Mutating a nanobody against a dinitrogenase iron-molybdenum cofactor biosynthesis protein

The site on this dinitrogenase iron-molybdenum cofactor biosynthesis protein posed a mixed chemical problem. Small and hydrophobic helical residues lay beside charged and polar ones, so a binder had to cover a shallow surface without burying polar groups unpartnered. All structures and changes in binding were computed, and none was confirmed by measurement.

Target sequence, possibly one domain of the protein: MKIAVSATDGNMDAMVDMRFGRCAYFVIVEVEGNEIKGYEAVRNPSTAAMRGAGIQAAQMVANKGAEVVIAGNVGPNAFDVLSGAGLKIVTGVGGVTVREAVQKYLNGELRETRTPTPPGFGRGWGRRMGKGRRW

Starting nanobody: QVQLQESGGGLVQAGGSLRLSCAASGRSDSLRAMAWFRQTPGKEREFVAAIFVKPGMILYADSVKGRLTISRGNAKNTVSLQMNVLKPDDTAVYYCAALYRRDGEYHHYWGQGTQVTVSS

The two are predicted to dock like this:
């Protein structure tokens, strides 16, 4: 499966970007079972968009075949698009690298987010995954 | 619970057309999007197209742009998928899906699926 991570740079050791729509890069991580097999770094074309950056970024991530998105914050418009395209959304992830975020997800330490509002002020991250949100 | 009813699948020759329809039974004021997905045996379910409650918001997978058109139906909570210039690779079970938002939470509902078979 493919996991898209909002990132500050285009590699696995970059920090997770708190912004979804205007992050610098998406790192598209390919996993099989619990093993990271590789990644693709994609420069986010929506970074400088006048409006609709979240929608444009969500469309691009969906078109890359991602099944999961990991980010700090996802606004309501982007959330609608990602949900409508069938992606699982994990928000409130910060202060870790892309690699760490993916490892936490694979270990079941991150919960799927069911609302656009983050669950708190960055505390309590990395607990069990929530129910699937497959479309 | 929200229930979805798909119709319009069948067998068609390559280059032909089909129109799929789907109606959802839930409240219209909670509906956020309706979408089509498809699945071939041995593969994961693939996003096809979605239409969102906000006017002008439509999303297509790159593999179907220009050939498939999603639109709202005449009745509330109804969506259609016009499928033109069909290819054997479009053979799949097509699922209708509805996204609802209630109490700030998103809920996804799925139809039973309708078979589309495109012969060479």
């Amino acid at each position: 499966m493919k996991i898209a991570v909002s990132a500050t740079d285009g590699n696995m050791d970059a920090m997770v970007d708190m912004r979804f729509g205007r992050c610098a890069y998406f790192v598209i991580v390919e996993v099989e079972g619990n093993e990271i097999k590789g990644y693709e770094a994609v420069r986010n074309p929506s970074t400088a968009a006048m409006r609709g950056a979240g929608i444009q970024a969500a469309q691009m991530v969906a078109n890359k075949g991602a099944e999961v998105v990991i980010a700090g914050n996802v606004g309501p418009n982007a959330f609608d698009v990602l949900s409508g395209a069938g992606l699982k959304i994990v928000t409130g992830v910060g202060g870790v690298t892309v690699r760490e975020a993916v490892q936490k997800y694979l270990n079941g330490e991150l919960r799927e987010t069911r609302t656009p509002t983050p669950p708190g002020f960055g505390r309590g991250w990395g607990r069990r995954m929530g129910k699937g949100r497959r479309w | 619970q929200v229930q979805l009813q798909e119709s319009g699948g069948g067998l068609v020759q390559a280059g032909g057309s089909l129109r799929l329809s789907c109606a959802a039974s839930g409240r219209s004021d909670s509906l956020r999007a309706m979408a089509w997905f498809r699945q071939t045996p041995g593969k994961e379910r693939e996003f096809v197209a979605a239409i969102f409650v906000k006017p002008g918001m439509i999303l297509y997978a790159d593999s179907v742009k220009g050939r498939l058109t999603i639109s709202r139906g005449n009745a509330k909570n109804t969506v259609s998928l016009q499928m033109n210039v069909l290819k054997p690779d479009d053979t799949a079970v097509y699922y209708c899906a509805a996204l609802y938002r209630r109490d700030g939470e998103y809920h996804h509902y799925w139809g039973q699926g309708t078979q589309v078979t495109v012969s060479s």

Numbering ran sequentially along each chain, without an antibody scheme. Initially, the binder's CDR1 and CDR3 met the target's Asp80, CDR2 lay over Ile55, Gln59 and the helix around Val81, and framework Phe37 and Phe47 rested on Ala85. This design was the first running best, against which mutants were compared until one replaced it.

The predicted outcome of Phe52→Tyr/Gly104→Asp/His108→Gly was a loss of binding. In CDR2, Phe52 had covered the target's Asp80, Val81 and Gly84, while the two CDR3 residues only grazed the target. A hydroxyl might have suited that patch poorly, but no reliable pose emerged to show it.

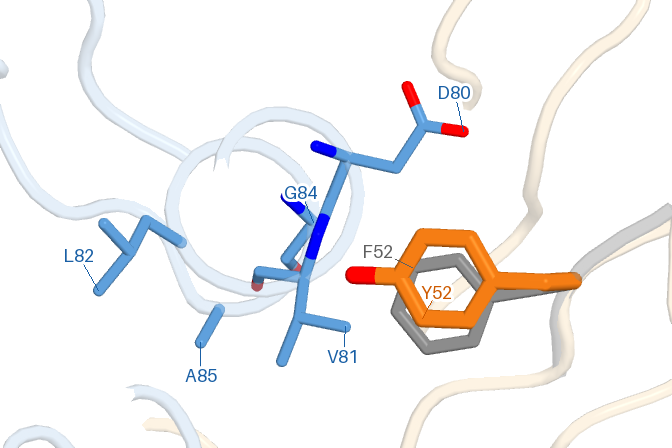
Phe52→Tyr overlaid on the earlier pose near target Asp80, Val81 and Gly84, with the old side chain gray, the new orange and the target blue. Dashes in these pictures mark polar contacts in a single prediction; a bond that most other predictions lack is treated as absent in the text.

For Arg32→Tyr/Leu99→Ile/Arg101→Thr, the computed call was weaker binding. Arg32 in CDR1 had formed a salt bridge with the target's Asp80, which tyrosine could not replicate. In CDR3, Leu99 had rested on target Ser83 and Arg101 had brushed Pro116. The mutant's placement was uncertain, leaving the cause open.

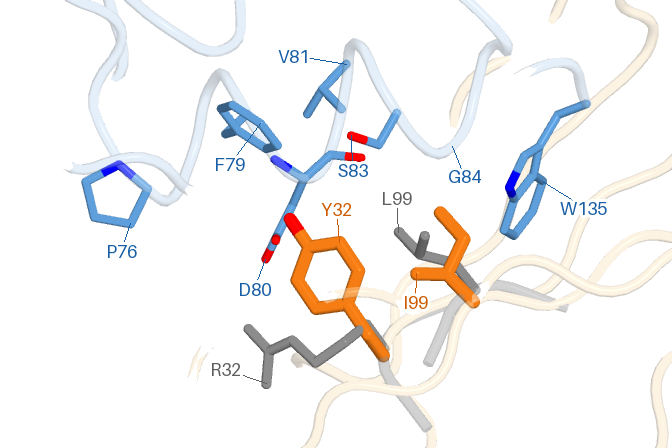
Leu99→Ile and Arg32→Tyr overlaid on the earlier pose near target Asp80 and Ser83.

The Leu99→Tyr/Tyr106→Trp mutant was predicted to bind worse. Tyr106 in CDR3 had lain against the target's Phe79 and Asp80, hydrogen bonding to the latter. Both replacements added bulk beside the helix, which may explain why no dependable pose was found.

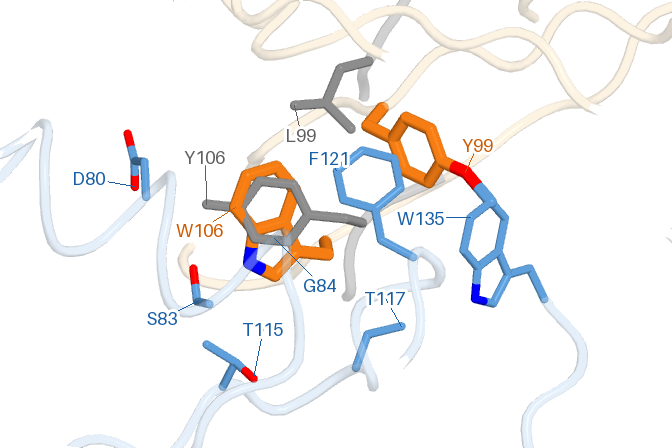
Tyr106→Trp and Leu99→Tyr near target Asp80, Ser83 and Gly84.

Following Leu59→Trp/Leu99→Phe/Tyr106→Arg, the binder was expected to hold less tightly. Aromatic rings replaced the leucines touching the target's Gln59 and Ser83. Arginine could in principle pair with target Asp80, but the complex was too uncertain to assess that.

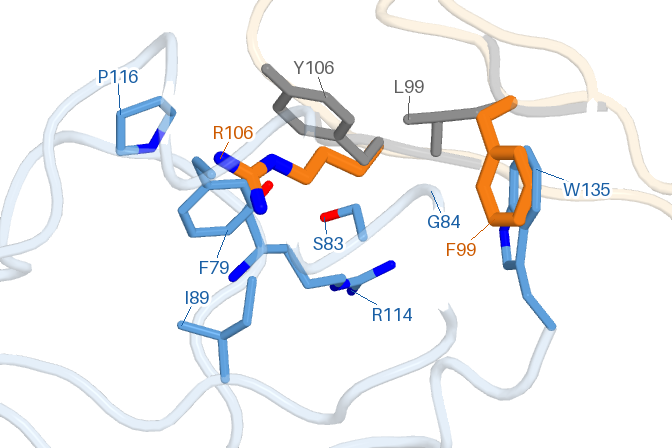
Tyr106→Arg and Leu99→Phe overlaid on the earlier pose near target Phe79 and Ser83.

The modelled outcome of Met57→Leu/Glu105→Val was improved binding. In CDR2, Leu57 kept methionine's contact with the target's Ile55 and also reached Gln59. In CDR3, Val105 only skimmed target Arg114 and Thr115, whereas glutamate had pressed against Arg114. The branched leucine perhaps fitted better, although the pose also shifted and neither mutation was tested alone. Both entered the running best.

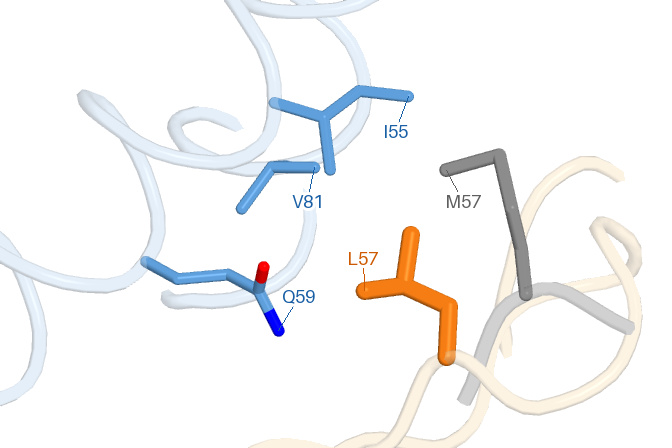
Met57→Leu near target Ile55, Gln59 and Val81.

The call for Phe52→Ile/Val105→Pro/His108→Leu was much weaker predicted binding. In the shifted running best, His108 of CDR3 hydrogen bonded to the backbone of the target's Ser83, which a leucine side chain could not do. With no trustworthy pose, the three effects could not be separated.

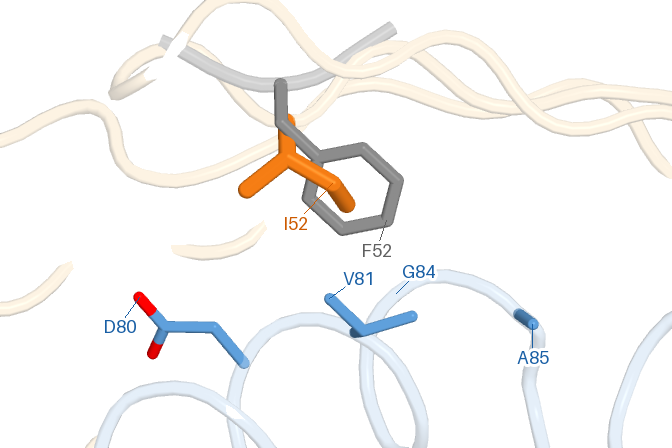
Phe52→Ile overlaid on the earlier pose near target Asp80, Val81 and Gly84.

With Phe52→Ile alone, the interface was predicted to bind better. Isoleucine covered the same target residues, Asp80, Val81 and Gly84, while the binder's Arg32 gained packing against Asp80 and its Pro55 against target Ile55. The smaller side chain may have let neighbors settle closer. Ile52 joined the running best, and its result pointed to the other mutations as the source of the preceding loss.

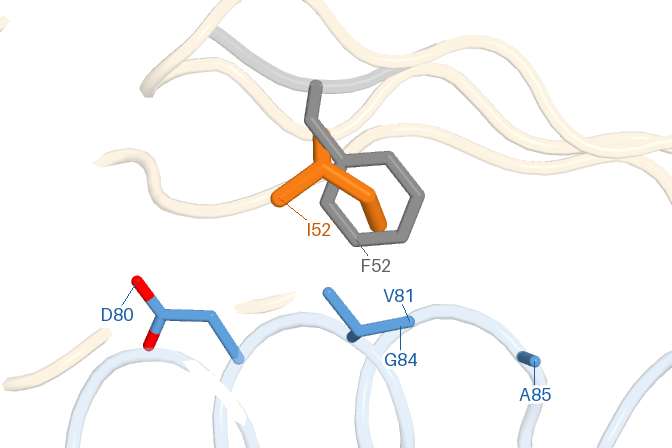
Phe52→Ile near target Asp80, Val81, Gly84 and Ala85.

Following Arg32→Asn/Ala33→Thr/Pro55→Trp, modelled binding was far weaker. Asn32 hydrogen bonded to the target's Asp80 backbone, Thr33 pressed on Gly84, and Trp55 in CDR2 spread over Ile55, Asn77 and Val81. However, the pose moved, separating the binder's Ile52 from Asp80 and breaking a backbone hydrogen bond between its Tyr106 and target Arg114. The new contacts apparently did not repay that displacement.

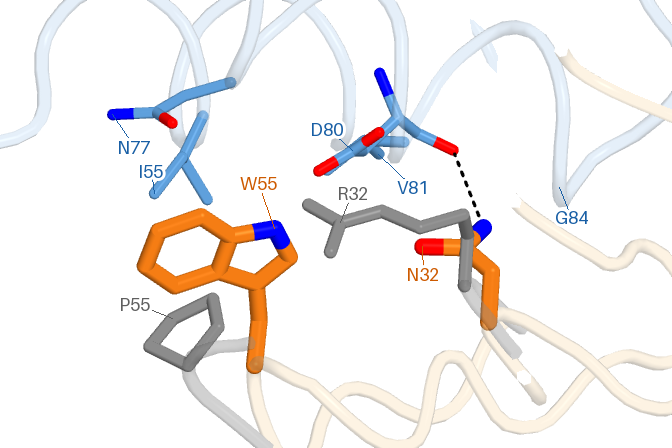
Pro55→Trp and Arg32→Asn near target Ile55, Asn77, Asp80 and Val81.

The predicted outcome of Tyr106→Trp alone was a large loss, with no credible pose. Tyrosine had packed against the target's Phe79, Asp80 and Pro116 and hydrogen bonded to Asp80. Being aromatic was evidently insufficient, perhaps because the larger indole could not reproduce the phenol's fit and hydrogen bond.

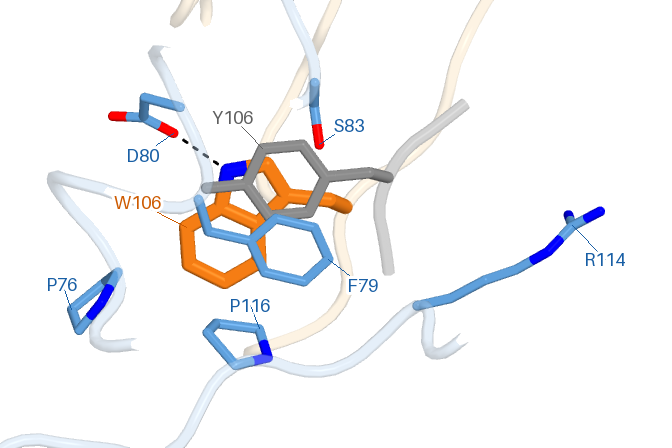
Tyr106→Trp near target Phe79, Asp80, Arg114 and Pro116.

For Lys54→Arg/Pro55→Ala/Arg101→Val, the computed call was stronger binding. In CDR2, Lys54 had by then only grazed the target's Asp80, whereas Arg54 formed a salt bridge with it. Ala55 eased away from target Ile55, and binder position 101 made no lasting contact either way. Pairing a guanidinium with the carboxylate was the likeliest explanation, though it was not isolated. All three mutations entered the running best.

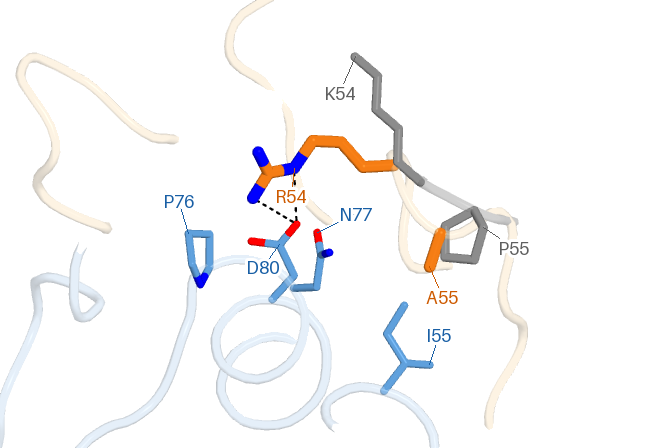
Lys54→Arg and Pro55→Ala near target Ile55, Asn77 and Asp80.

The Arg32→Tyr/Ala33→Met/Arg54→Leu mutant was predicted to bind far worse. It removed both arginines beside the target's Asp80 and put a long side chain where alanine had skimmed Gly84. Lost charge pairing or crowding could have been responsible, but no reliable pose distinguished them.

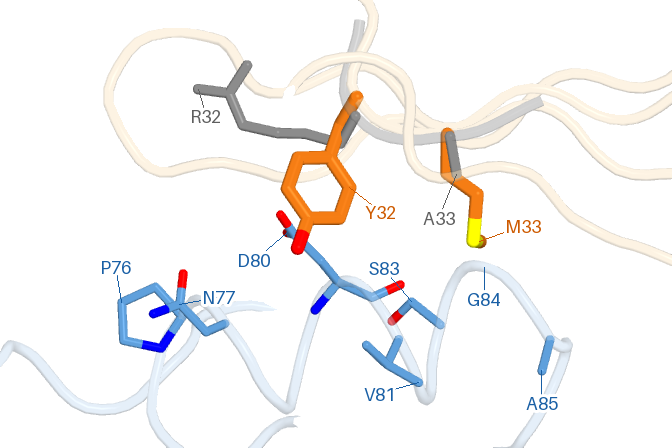
Arg32→Tyr and Ala33→Met overlaid on the earlier pose near target Asp80 and Gly84.

Following Ile58→Leu/Val105→Pro/His107→Asn, the binder was expected to hold much less tightly. Its positions 58 and 107 had no persistent target contact before or after, and Pro105 actually packed more closely on target Arg114. The contacts did not explain the loss, although proline might have strained CDR3.

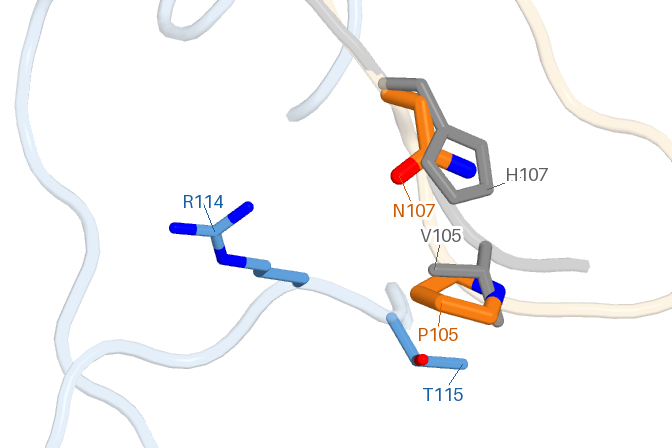
Val105→Pro and His107→Asn near target Arg114 and Thr115.

The computed outcome of His108→Leu alone was a large loss of binding. Leucine gave up the hydrogen bond to the target's Ser83 backbone and made only glancing contact there. The binder's Arg54 also lost its salt bridge with Asp80, suggesting that histidine helped position the wider interface.

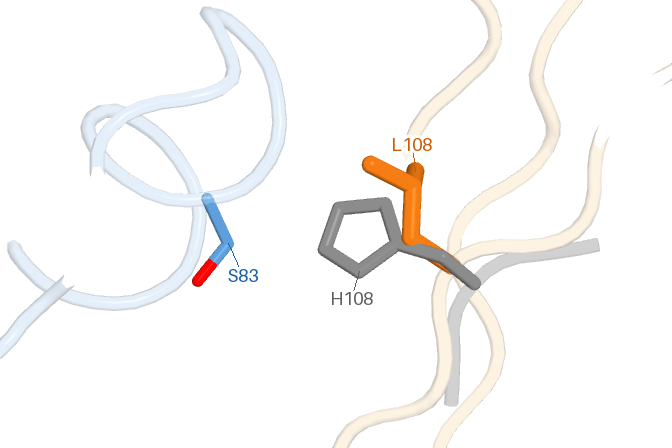
His108→Leu beside target Ser83.

The call for Arg54→Tyr/Tyr106→Met was weaker predicted binding. Tyr54 made no lasting target contact. Met106 retained the target's Phe79 and the backbone bond to Arg114, but lost Asp80 and Pro116, and the binder's Leu57 left target Gln59. Both mutations removed polar partners of Asp80, a plausible cause.

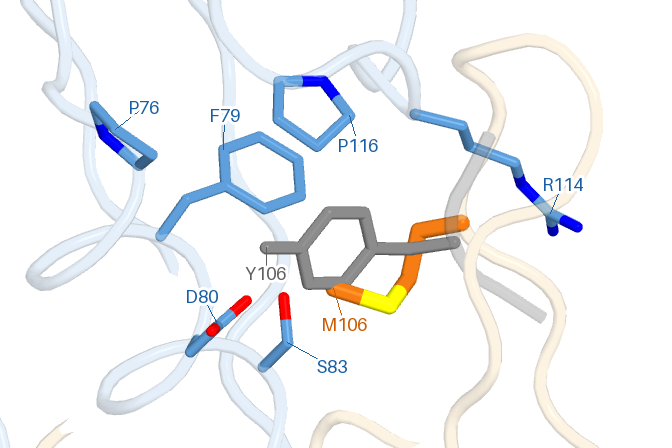
Tyr106→Met near target Phe79, Asp80, Arg114 and Pro116.

For the Ile52→Trp/Leu57→Arg/Tyr106→Glu mutant, modelled binding was far worse, and its position was unresolved. Bulk and charge replaced the aliphatic side chains around the target's Val81, while glutamate risked repelling Asp80. Any of these could have contributed.

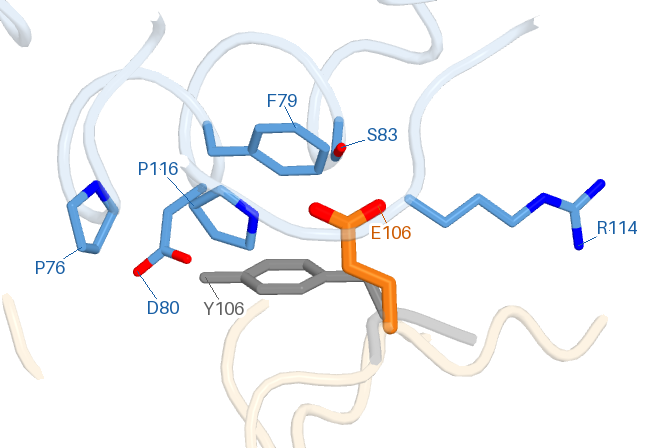
Tyr106→Glu overlaid on the earlier pose near target Phe79 and Asp80.

Following Tyr106→Gly, the binder was predicted to hold far less tightly. The backbone hydrogen bond to the target's Arg114 survived, but the side-chain contacts with Phe79, Asp80 and Pro116 vanished. The binder's Arg32 gained a salt bridge with Asp80, which apparently could not make up for the missing phenol.

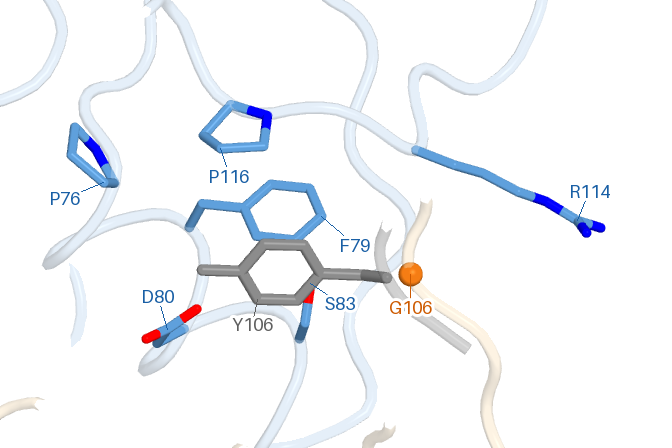
Tyr106→Gly near target Phe79, Asp80, Arg114 and Pro116.

The modelled outcome of Arg102→Tyr/His108→Leu was a large loss of binding. Position 102 in CDR3 stayed out of regular contact, and Leu108 again forfeited the hydrogen bond to the target's Ser83. This matched His108→Leu alone, with no sign of rescue by tyrosine.

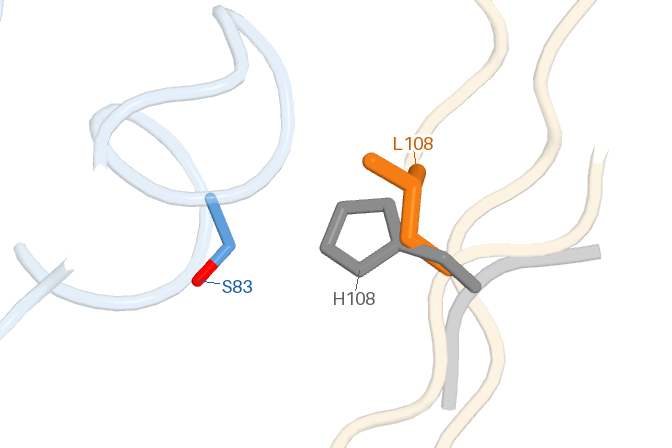
His108→Leu next to target Ser83.

For Arg32→Pro/Gly104→Pro, the computed call was much weaker binding. Pro32 lost contact with the target's Asp80. Pro104 packed on target Thr115, where glycine had brushed Arg114, Thr115 and Pro116. Losing the arginine or stiffening either loop could have accounted for this.

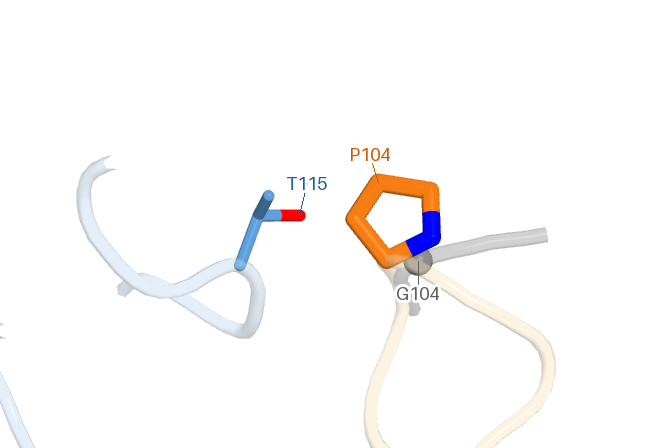
Gly104→Pro beside target Thr115.

The best design overall carried Phe52→Ile/Lys54→Arg/Pro55→Ala/Met57→Leu/Arg101→Val/Glu105→Val. It was predicted to bind far better than the starting nanobody, with moderate confidence in the modelled interface.

Final sequence: QVQLQESGGGLVQAGGSLRLSCAASGRSDSLRAMAWFRQTPGKEREFVAAIIVRAGLILYADSVKGRLTISRGNAKNTVSLQMNVLKPDDTAVYYCAALYVRDGVYHHYWGQGTQVTVSS

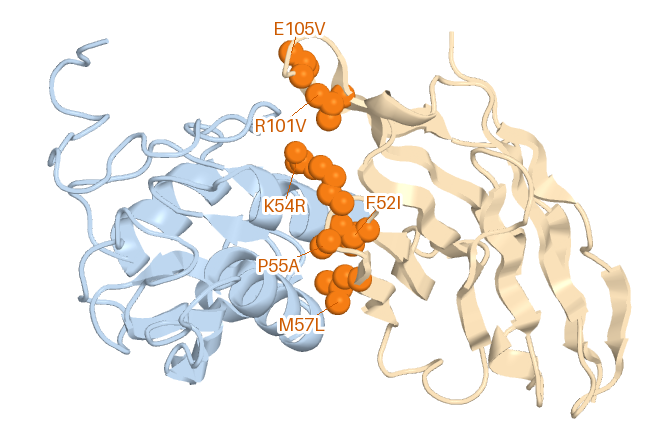
The final complex, with the target pale blue, the binder pale orange and side chains that differ from the start as orange spheres.

The predictions favored a binder organized around the target's Asp80, with Tyr106 hydrogen bonding to it, Arg54 forming a salt bridge and Arg32 packing alongside. Tyr106 also covered target Phe79 and Pro116, and His108 supplied a hydrogen bond to the Ser83 backbone. Around target Val81, Gly84 and Gln59, they favored medium-sized aliphatic side chains, namely Ile52, Leu57 and the retained Leu59. The binder's Leu99 stayed on target Ser83, and its framework Phe37 and Phe47 on Ala85. The evidence was most direct for Ile52, Tyr106 and His108, which were tested singly.

The predictions argued against tryptophan or glycine at binder position 106 and leucine at 108. Less directly, since these came in combinations, they disfavored removing the arginines near Asp80, adding bulk against the helix, and placing prolines at 32, 104 or 105. Added contacts did not help when the established polar ones were lost.